A helical minibinder against PipB2

The surface that this binder covered on the secreted effector protein PipB2 had three parts: a hydrophobic N-terminal helix, a second helix mixing leucines with polar side chains, and a loop carrying both acidic and basic residues. The binder, 88 residues long, met them with three helices of its own. All structures and binding outcomes described here were predicted by computer rather than measured.

Target sequence: MLKYLSYIYIIIMVLTTSSYTYAYNENDLNKLLQNNECINCDLSEADLKKLNLVGANLEGSNLDKANLWRANLEGANLTNCSFEGANLRRVNLQNTNLDNSSFRWAIIRHALMDGATARNTDFRKAGIRKTSFKNVILCNSNMKYGIDNSGCEK

Starting binder: SDDEIEKARVKGVVKFMEALIKMLKKIYKESKSKKLKKLIKKLVKALKIIIKKAKNGPNLSATLNMLRVAFEKYLPKIFIEIIKENAQ

Predicted structure:
């Protein structure tokens, strides 16, 4: 057994001497990755690209400046989330709940949004080129062109 | 491409975890400590879950975060228990 101590010690020392300055909370991120749920979490600047997060519950979470490039969030609960400055290019947001969220300065290009709800949601200064909002409930949402009240009766 | 580099790096981390599991299983066989065996079983189980998730959607940062959390939880305890058993 003693011959393994040096390897275990080296691994521990690498972990404790690694310079890592993450904005996100490491335990919050692990909770999301293990359980597909992280309510009121700090996931700011997290690298979530290409992850399968289908049906995830992220209610109330901070995803500011997170990398969500090509992530699959289909059916996720994203209510009361912040995505300010996030990279959401080619993200799948189909059938998500985005109500009361912020996408200010986010990049939402080539995203899939069919069936999403986004009531009281801020898209000002978001890059939305090549993303269709046709089948999205936008009631009382801030768009580049102003407040969009489409879908309020639904 | 950046995608190919990331996949290769994730594959390298997976190989590292597989080698670590083999080492942990050898320690498990050599140990007479129930506490050390239990800690090793928990870490091996966690590593196998991480390997499965890493293969299902390669993301180096996510894989390393899961690995870091698992190591912080179990490795120092395993290290201490090996020292204790060897001192007896």
């Amino acid at each position: 057994m003693l011959k393994y101590l040096s390897y275990i010690y080296i691994i521990i020392m690498v972990l404790t001497t690694s310079s890592y300055t993450y904005a996100y909370n490491e335990n919050d991120l692990n909770k999301l990755l293990q359980n597909n749920e992280c309510i009121n979490c700090d996931l700011s600047e997290a690298d979530l690209k290409k992850l399968n997060l289908v049906g995830a519950n992220l209610e109330g979470s901070n995803l500011d400046k997170a990398n969500l490039w090509r992530a699959n969030l289909e059916g996720a609960n994203l209510t009361n989330c912040s995505f300010e400055g996030a990279n959401l290019r080619r993200v799948n947001l189909q059938n998500t709940n985005l109500d009361n969220s912020s996408f200010r300065w986010a990049i939402i290009r080539h995203a899939l949004m069919d069936g999403a709800t986004a009531r009281n949601t801020d898209f000002r200064k978001a890059g939305i080129r090549k993303t269709s909002f046709k089948n999205v409930i936008l009631c009382n949402s801030n768009m580049k062109y102003g407040i969009d009240n489409s879908g309020c009766e639904k | 491409s950046d995608d190919e580099i990331e996949k290769a790096r994730v594959k390298g981390v997976v190989k590292f975890m597989e080698a670590l599991i083999k080492m942990l299983k050898k320690i498990y066989k050599e140990s007479k400590s129930k506490k050390l065996k239990k800690l090793i079983k928990k870490l091996v189980k966690a590593l196998k879950i991480i390997i499965k998730k890493a293969k299902n959607g390669p993301n180096l940062s996510a894989t390393l975060n899961m690995l870091r959390v698992a190591f912080e939880k179990y490795l120092p305890k395993i290290f201490i228990e090996i020292i204790k058993e060897n001192a007896q």

Each mutant was made from the best design so far, called the template, and compared with it. Edits always refer to binder residues.

The modeled complex suggested that A62M loosened binding relative to the starting template. A62, in the binder's third helix, had rested against target L33 and L51. With methionine there, the binder could not be placed with confidence. A long side chain may not have fitted between the leucines, and alanine was kept.

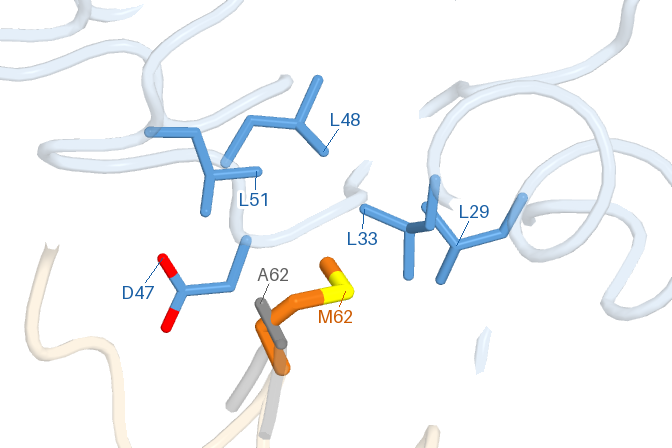
A62M with target L29, L33, D47, L48 and L51, showing the old side chain in gray, the new one in orange and target residues in blue. The close-ups each come from a single predicted structure, whose polar contacts are dashed; some don't hold up in repeat predictions, and the text doesn't count them.

The mutant combining P58V and A62V was predicted to be less able to bind. Binder P58, in a loop, had only grazed target K50, and no reliable arrangement emerged for the mutant. Crowding at position 62 would fit both this result and the methionine one, but the effects of the two valines could not be separated. Neither was retained.

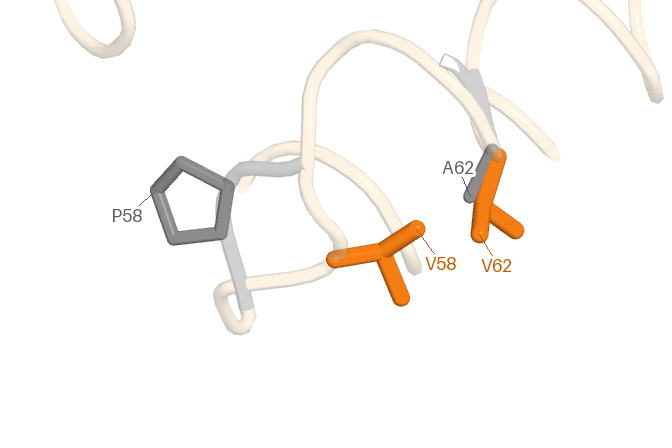
P58V and A62V, with the old binder laid onto the new pose and no target residue close enough to draw.

F79T moved predicted binding essentially nowhere. F79, in the binder's third helix, had lain across target L5, I8, Y9 and I12, whereas threonine reached only L5. Binder E30 also moved its hydrogen bond from the backbone of target M1 to target Y4. The broad aromatic contact seemed dispensable in this template, which stayed unchanged.

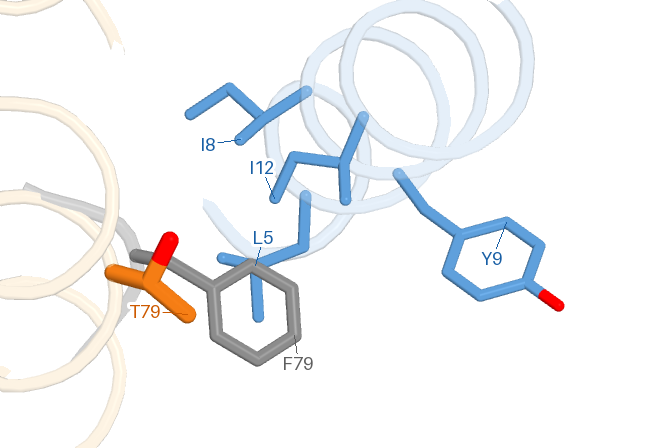
F79T with target L5, I8, Y9 and I12.

With E85F in place, the binder was expected to bind about as well as before. Binder E85 had leaned on target M1, but phenylalanine found no lasting partner, and binder I27 and E30 lost M1 as well. Contacts at this tip of the target apparently counted for little. The edit was not kept.

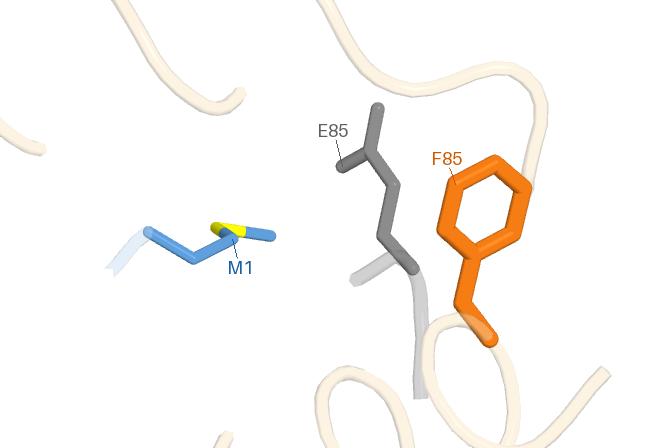
E85F with target M1.

I50L, when placed in the template, shifted predicted binding unfavorably. I50, in the binder's second helix, had only brushed target Q34, yet the leucine mutant had no dependable placement. So faint a contact did not explain the loss. Isoleucine stayed.

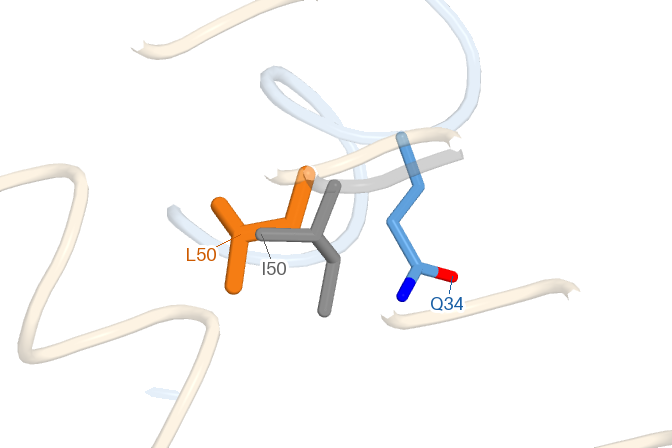
I50L with target Q34.

When N59Y was tried, modeled binding dropped. Binder N59, in the loop before the third helix, had hydrogen-bonded to the backbone of target D47 and K49 and touched target L51. The tyrosine complex was too uncertain to interpret. A bulky ring probably could not reproduce the close approach of a short amide to the main chain, and the edit was set aside.

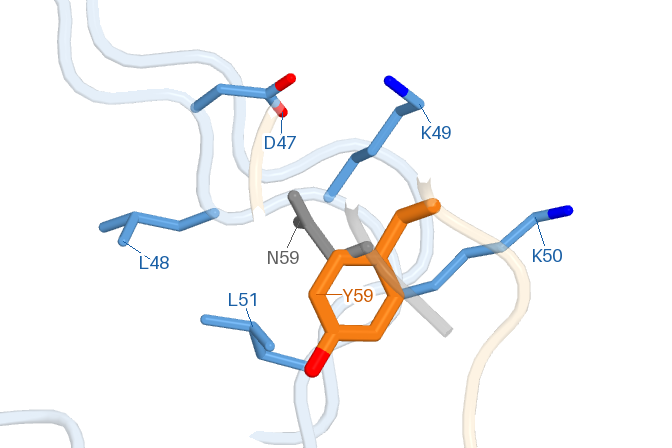
N59Y with target D47, L48, K49, K50 and L51.

Modeling suggested that K53A weakened binding compared with the template. From the binder's second helix, K53 had hydrogen-bonded to the backbone of target L33 while lying against target Q34. Alanine has neither the reach nor the side-chain donor to do this, which may be why no convincing complex was found. Lysine was retained.

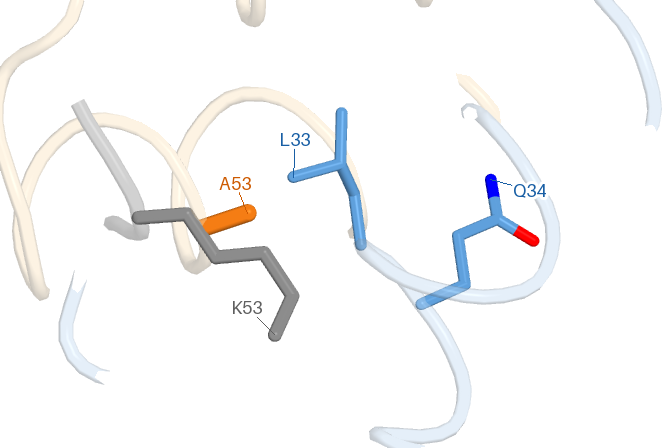
K53A with target L33 and Q34.

The mutant carrying E30W and S31L was predicted to be about as able to bind as the template. Tryptophan gave up the hydrogen bond from binder E30 to the backbone of target M1 and merely skimmed that residue, while leucine lost the serine's faint contact with it. Binder K26 and I27 also left target Y4, and binder F79 left target L5. This end of the interface again looked tolerant, and neither edit was carried forward.

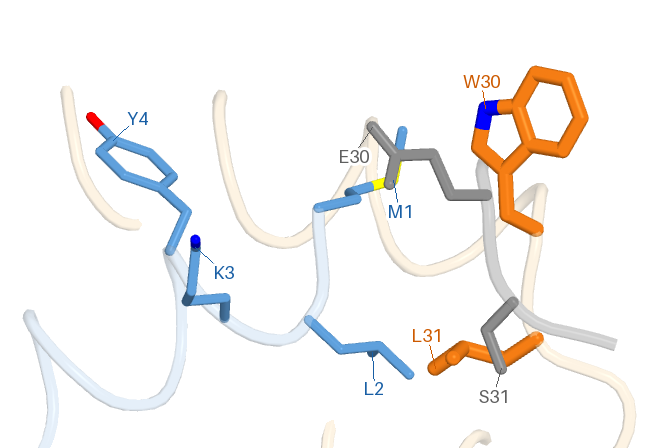
E30W and S31L with target M1, L2, K3 and Y4.

Together, D3A and E6M pushed predicted binding downward. In the binder's first helix, D3 had formed salt bridges with target K50 and R70, and E6 with target K49 and K50. Without these acids the binder's position became uncertain. Charge pairing with this basic patch probably mattered, although the loss could not be assigned to either edit alone. Both acids stayed.

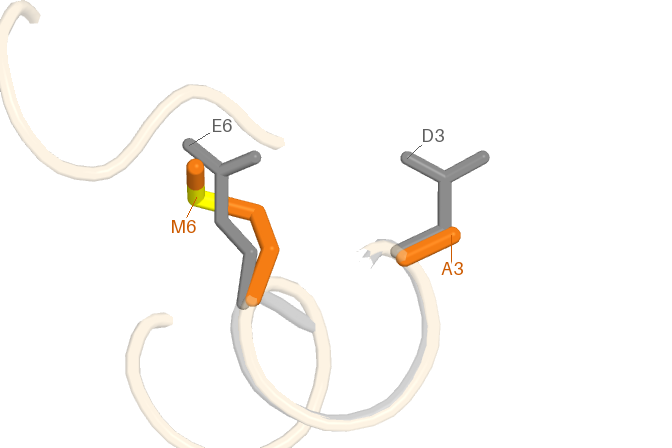
D3A and E6M, with the old binder laid onto the new pose and no target residue near enough to draw.

With I27T in place, expected binding was much the same. Binder I27 had nestled against target M1 and Y4, and threonine kept no steady contact. Nearby, binder M23 lost target I8, K26 lost target Y4, and E30 lost its hydrogen bond to target M1. Meanwhile binder F16 gained target Y7 and I10, and binder A19 gained Y7, perhaps offsetting the losses. The template was unchanged.

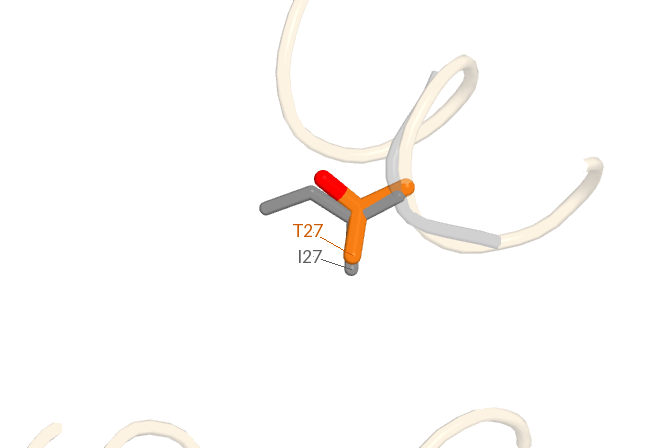
I27T, with the old binder superimposed on the new pose and no target residue within drawing distance.

Introduced into the template, N59Q shifted computed binding unfavorably. Glutamine preserved the amide but added a methylene group, and the mutant could not be positioned reliably. Taken with the tyrosine result, this suggested that bonding to the backbone of target D47 and K49 depended on the length of asparagine as well as its chemistry. Binder N59 was kept.

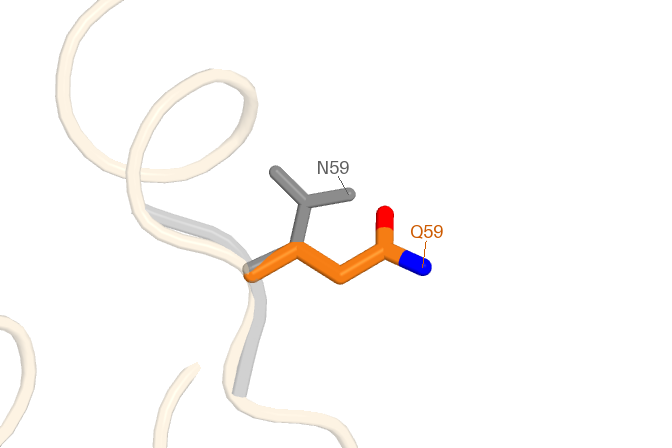
N59Q, with the old binder laid onto the new pose and no target residue close enough to show.

When F71V was tried, modeled binding rose sharply. In the binder's third helix, F71 had contacted target I11 and L15, and valine kept only L15. Its neighbors, however, gained partners: binder L67 met target L15, binder E72 met target T16, and binder L75 met target I8. The ring may have propped the helices apart, so that a smaller hydrophobic side chain let them settle together. This mutant became the template.

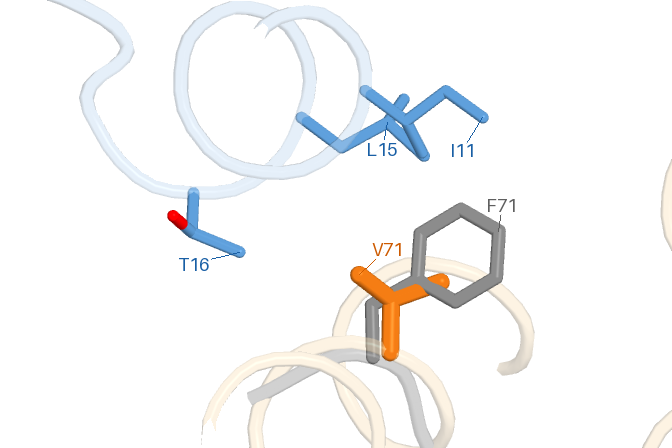
F71V with target I11, L15 and T16.

The model indicated that F79R greatly loosened binding relative to the new template. Binder F79 had covered target L5, I8 and Y9, and arginine yielded no trustworthy complex. Since threonine had been tolerated, albeit in the earlier template, a long charged side chain on a hydrophobic face was a likelier cause than loss of the ring alone. The edit was dropped.

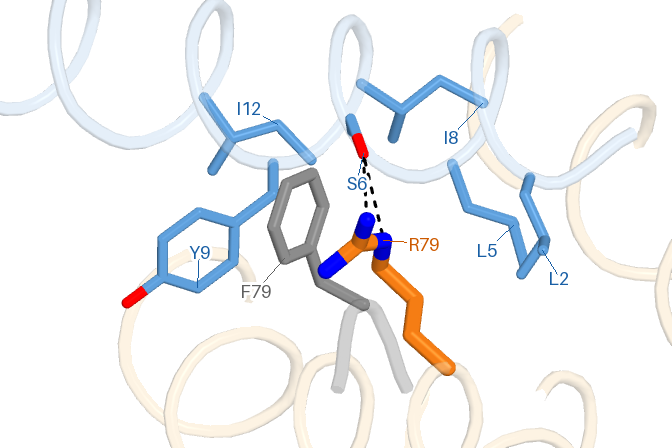
F79R with target L2, L5, S6, I8, Y9 and I12.

The F16K mutant was predicted to be far less able to bind. F16, in the binder's first helix, had pressed against target I11, and with lysine the binder had no well-defined position. The edit both removed a nonpolar contact and brought charge to the target's hydrophobic helix, and either could have been responsible. Phenylalanine stayed.

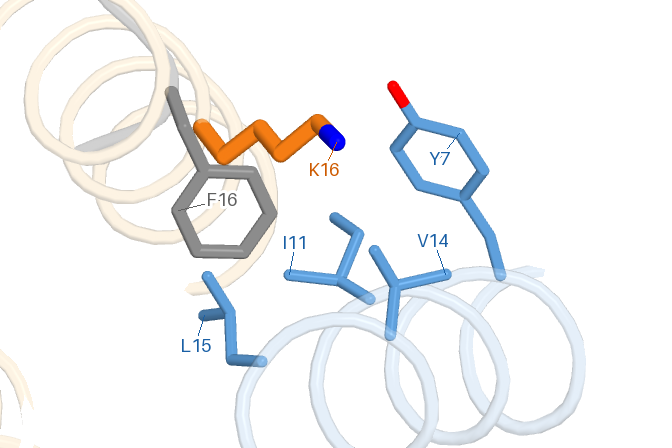
F16K with target Y7, I11, V14 and L15.

E72K pushed predicted binding upward. Binder E72 had sat close to the like charge of target E26. Lysine formed a salt bridge with that residue while preserving the contact with target T16. Binder A62 also gained target L51, and binder R68 lost target L15. Replacing repulsion with attraction was the simplest explanation, and E72K joined F71V in the template.

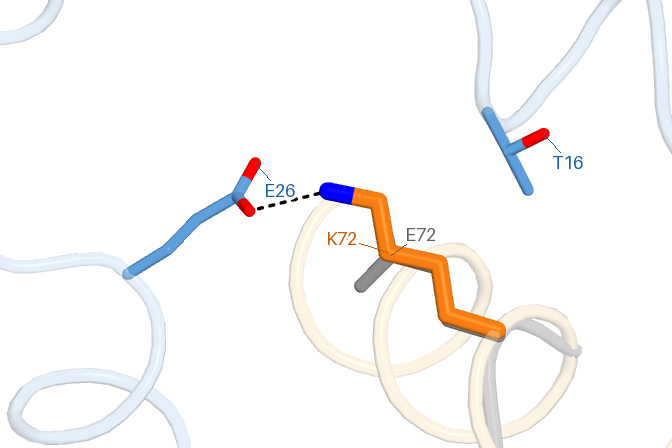
E72K with target T16 and E26.

With A46Q in place, the binder was expected to bind about the same. A46, in the binder's second helix, had no regular partner, whereas glutamine hydrogen-bonded to target Q34. Such a bond may do little more than replace bonds to water. The template stayed as it was.

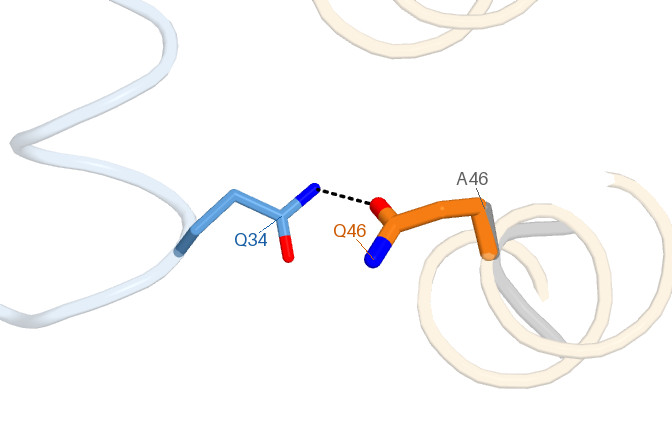
A46Q with target Q34.

A46Q and P58L, placed in the template together, shifted predicted binding favorably. Binder Q46 again bonded to target Q34, and position 58 exchanged a glancing contact with target K50 for equally light ones with target L33 and L51. Binder M66 gained target Q34, while binder E6 lost its salt bridge to target K50, and binder N59 and A62 lost target L51. Because A46Q alone had made no clear difference, the gain appeared to need P58L, by itself or in concert with the glutamine. The contacts did not readily explain why. Both edits were kept.

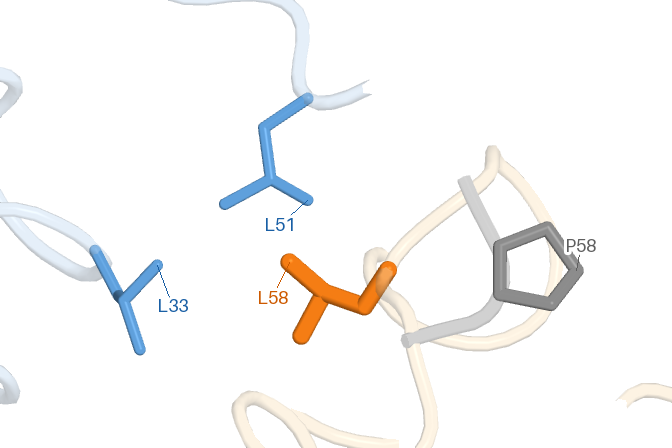
P58L with target L33 and L51.

The best design overall carried A46Q, P58L, F71V and E72K. It was predicted to bind far better than the starting binder, and its interface was modeled with confidence.

Final binder: SDDEIEKARVKGVVKFMEALIKMLKKIYKESKSKKLKKLIKKLVKQLKIIIKKAKNGLNLSATLNMLRVAVKKYLPKIFIEIIKENAQ

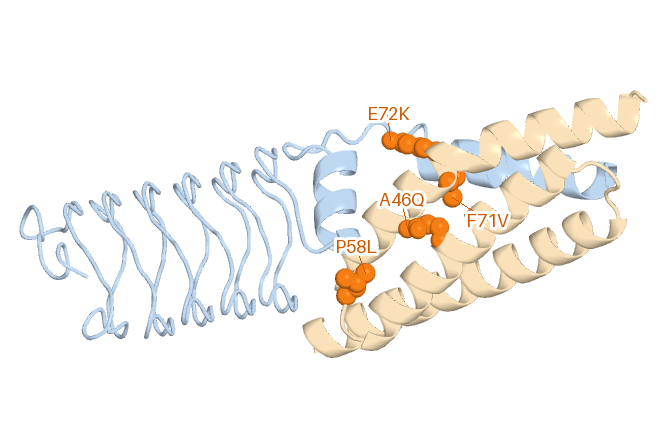
The whole final complex, with the target in pale blue, the binder in pale orange and the side chains that differ from the start as orange spheres.

Against the target's N-terminal helix, the predictions favored an uncharged, largely hydrophobic surface of suitable bulk. Binder F16 lay against target I11 and L15, and a compact valine at binder position 71 did much better than phenylalanine, with binder L67, L75 and F79 extending the contact. Positive charge at binder position 16 or 79 was strongly disfavored, whereas the edits at 27, 30, 31 and 85, around the target's tip, made little difference.

Along the target's second helix and loop, the predictions favored complementary charges and well-placed backbone hydrogen bonds. The binder did best with lysine at 72 opposite target E26, lysine at 53 reaching the backbone of target L33, asparagine at 59 on the backbone of target D47 and K49, and acids at 3 and 6 facing the loop's lysines. Alanine at 62, isoleucine at 50, and leucine at 58 paired with glutamine at 46 completed the preferred binder surface. The changes to avoid there were a larger side chain at 59 or 62, leucine at 50, shortening of K53, removal of both acids, and a negative charge beside target E26.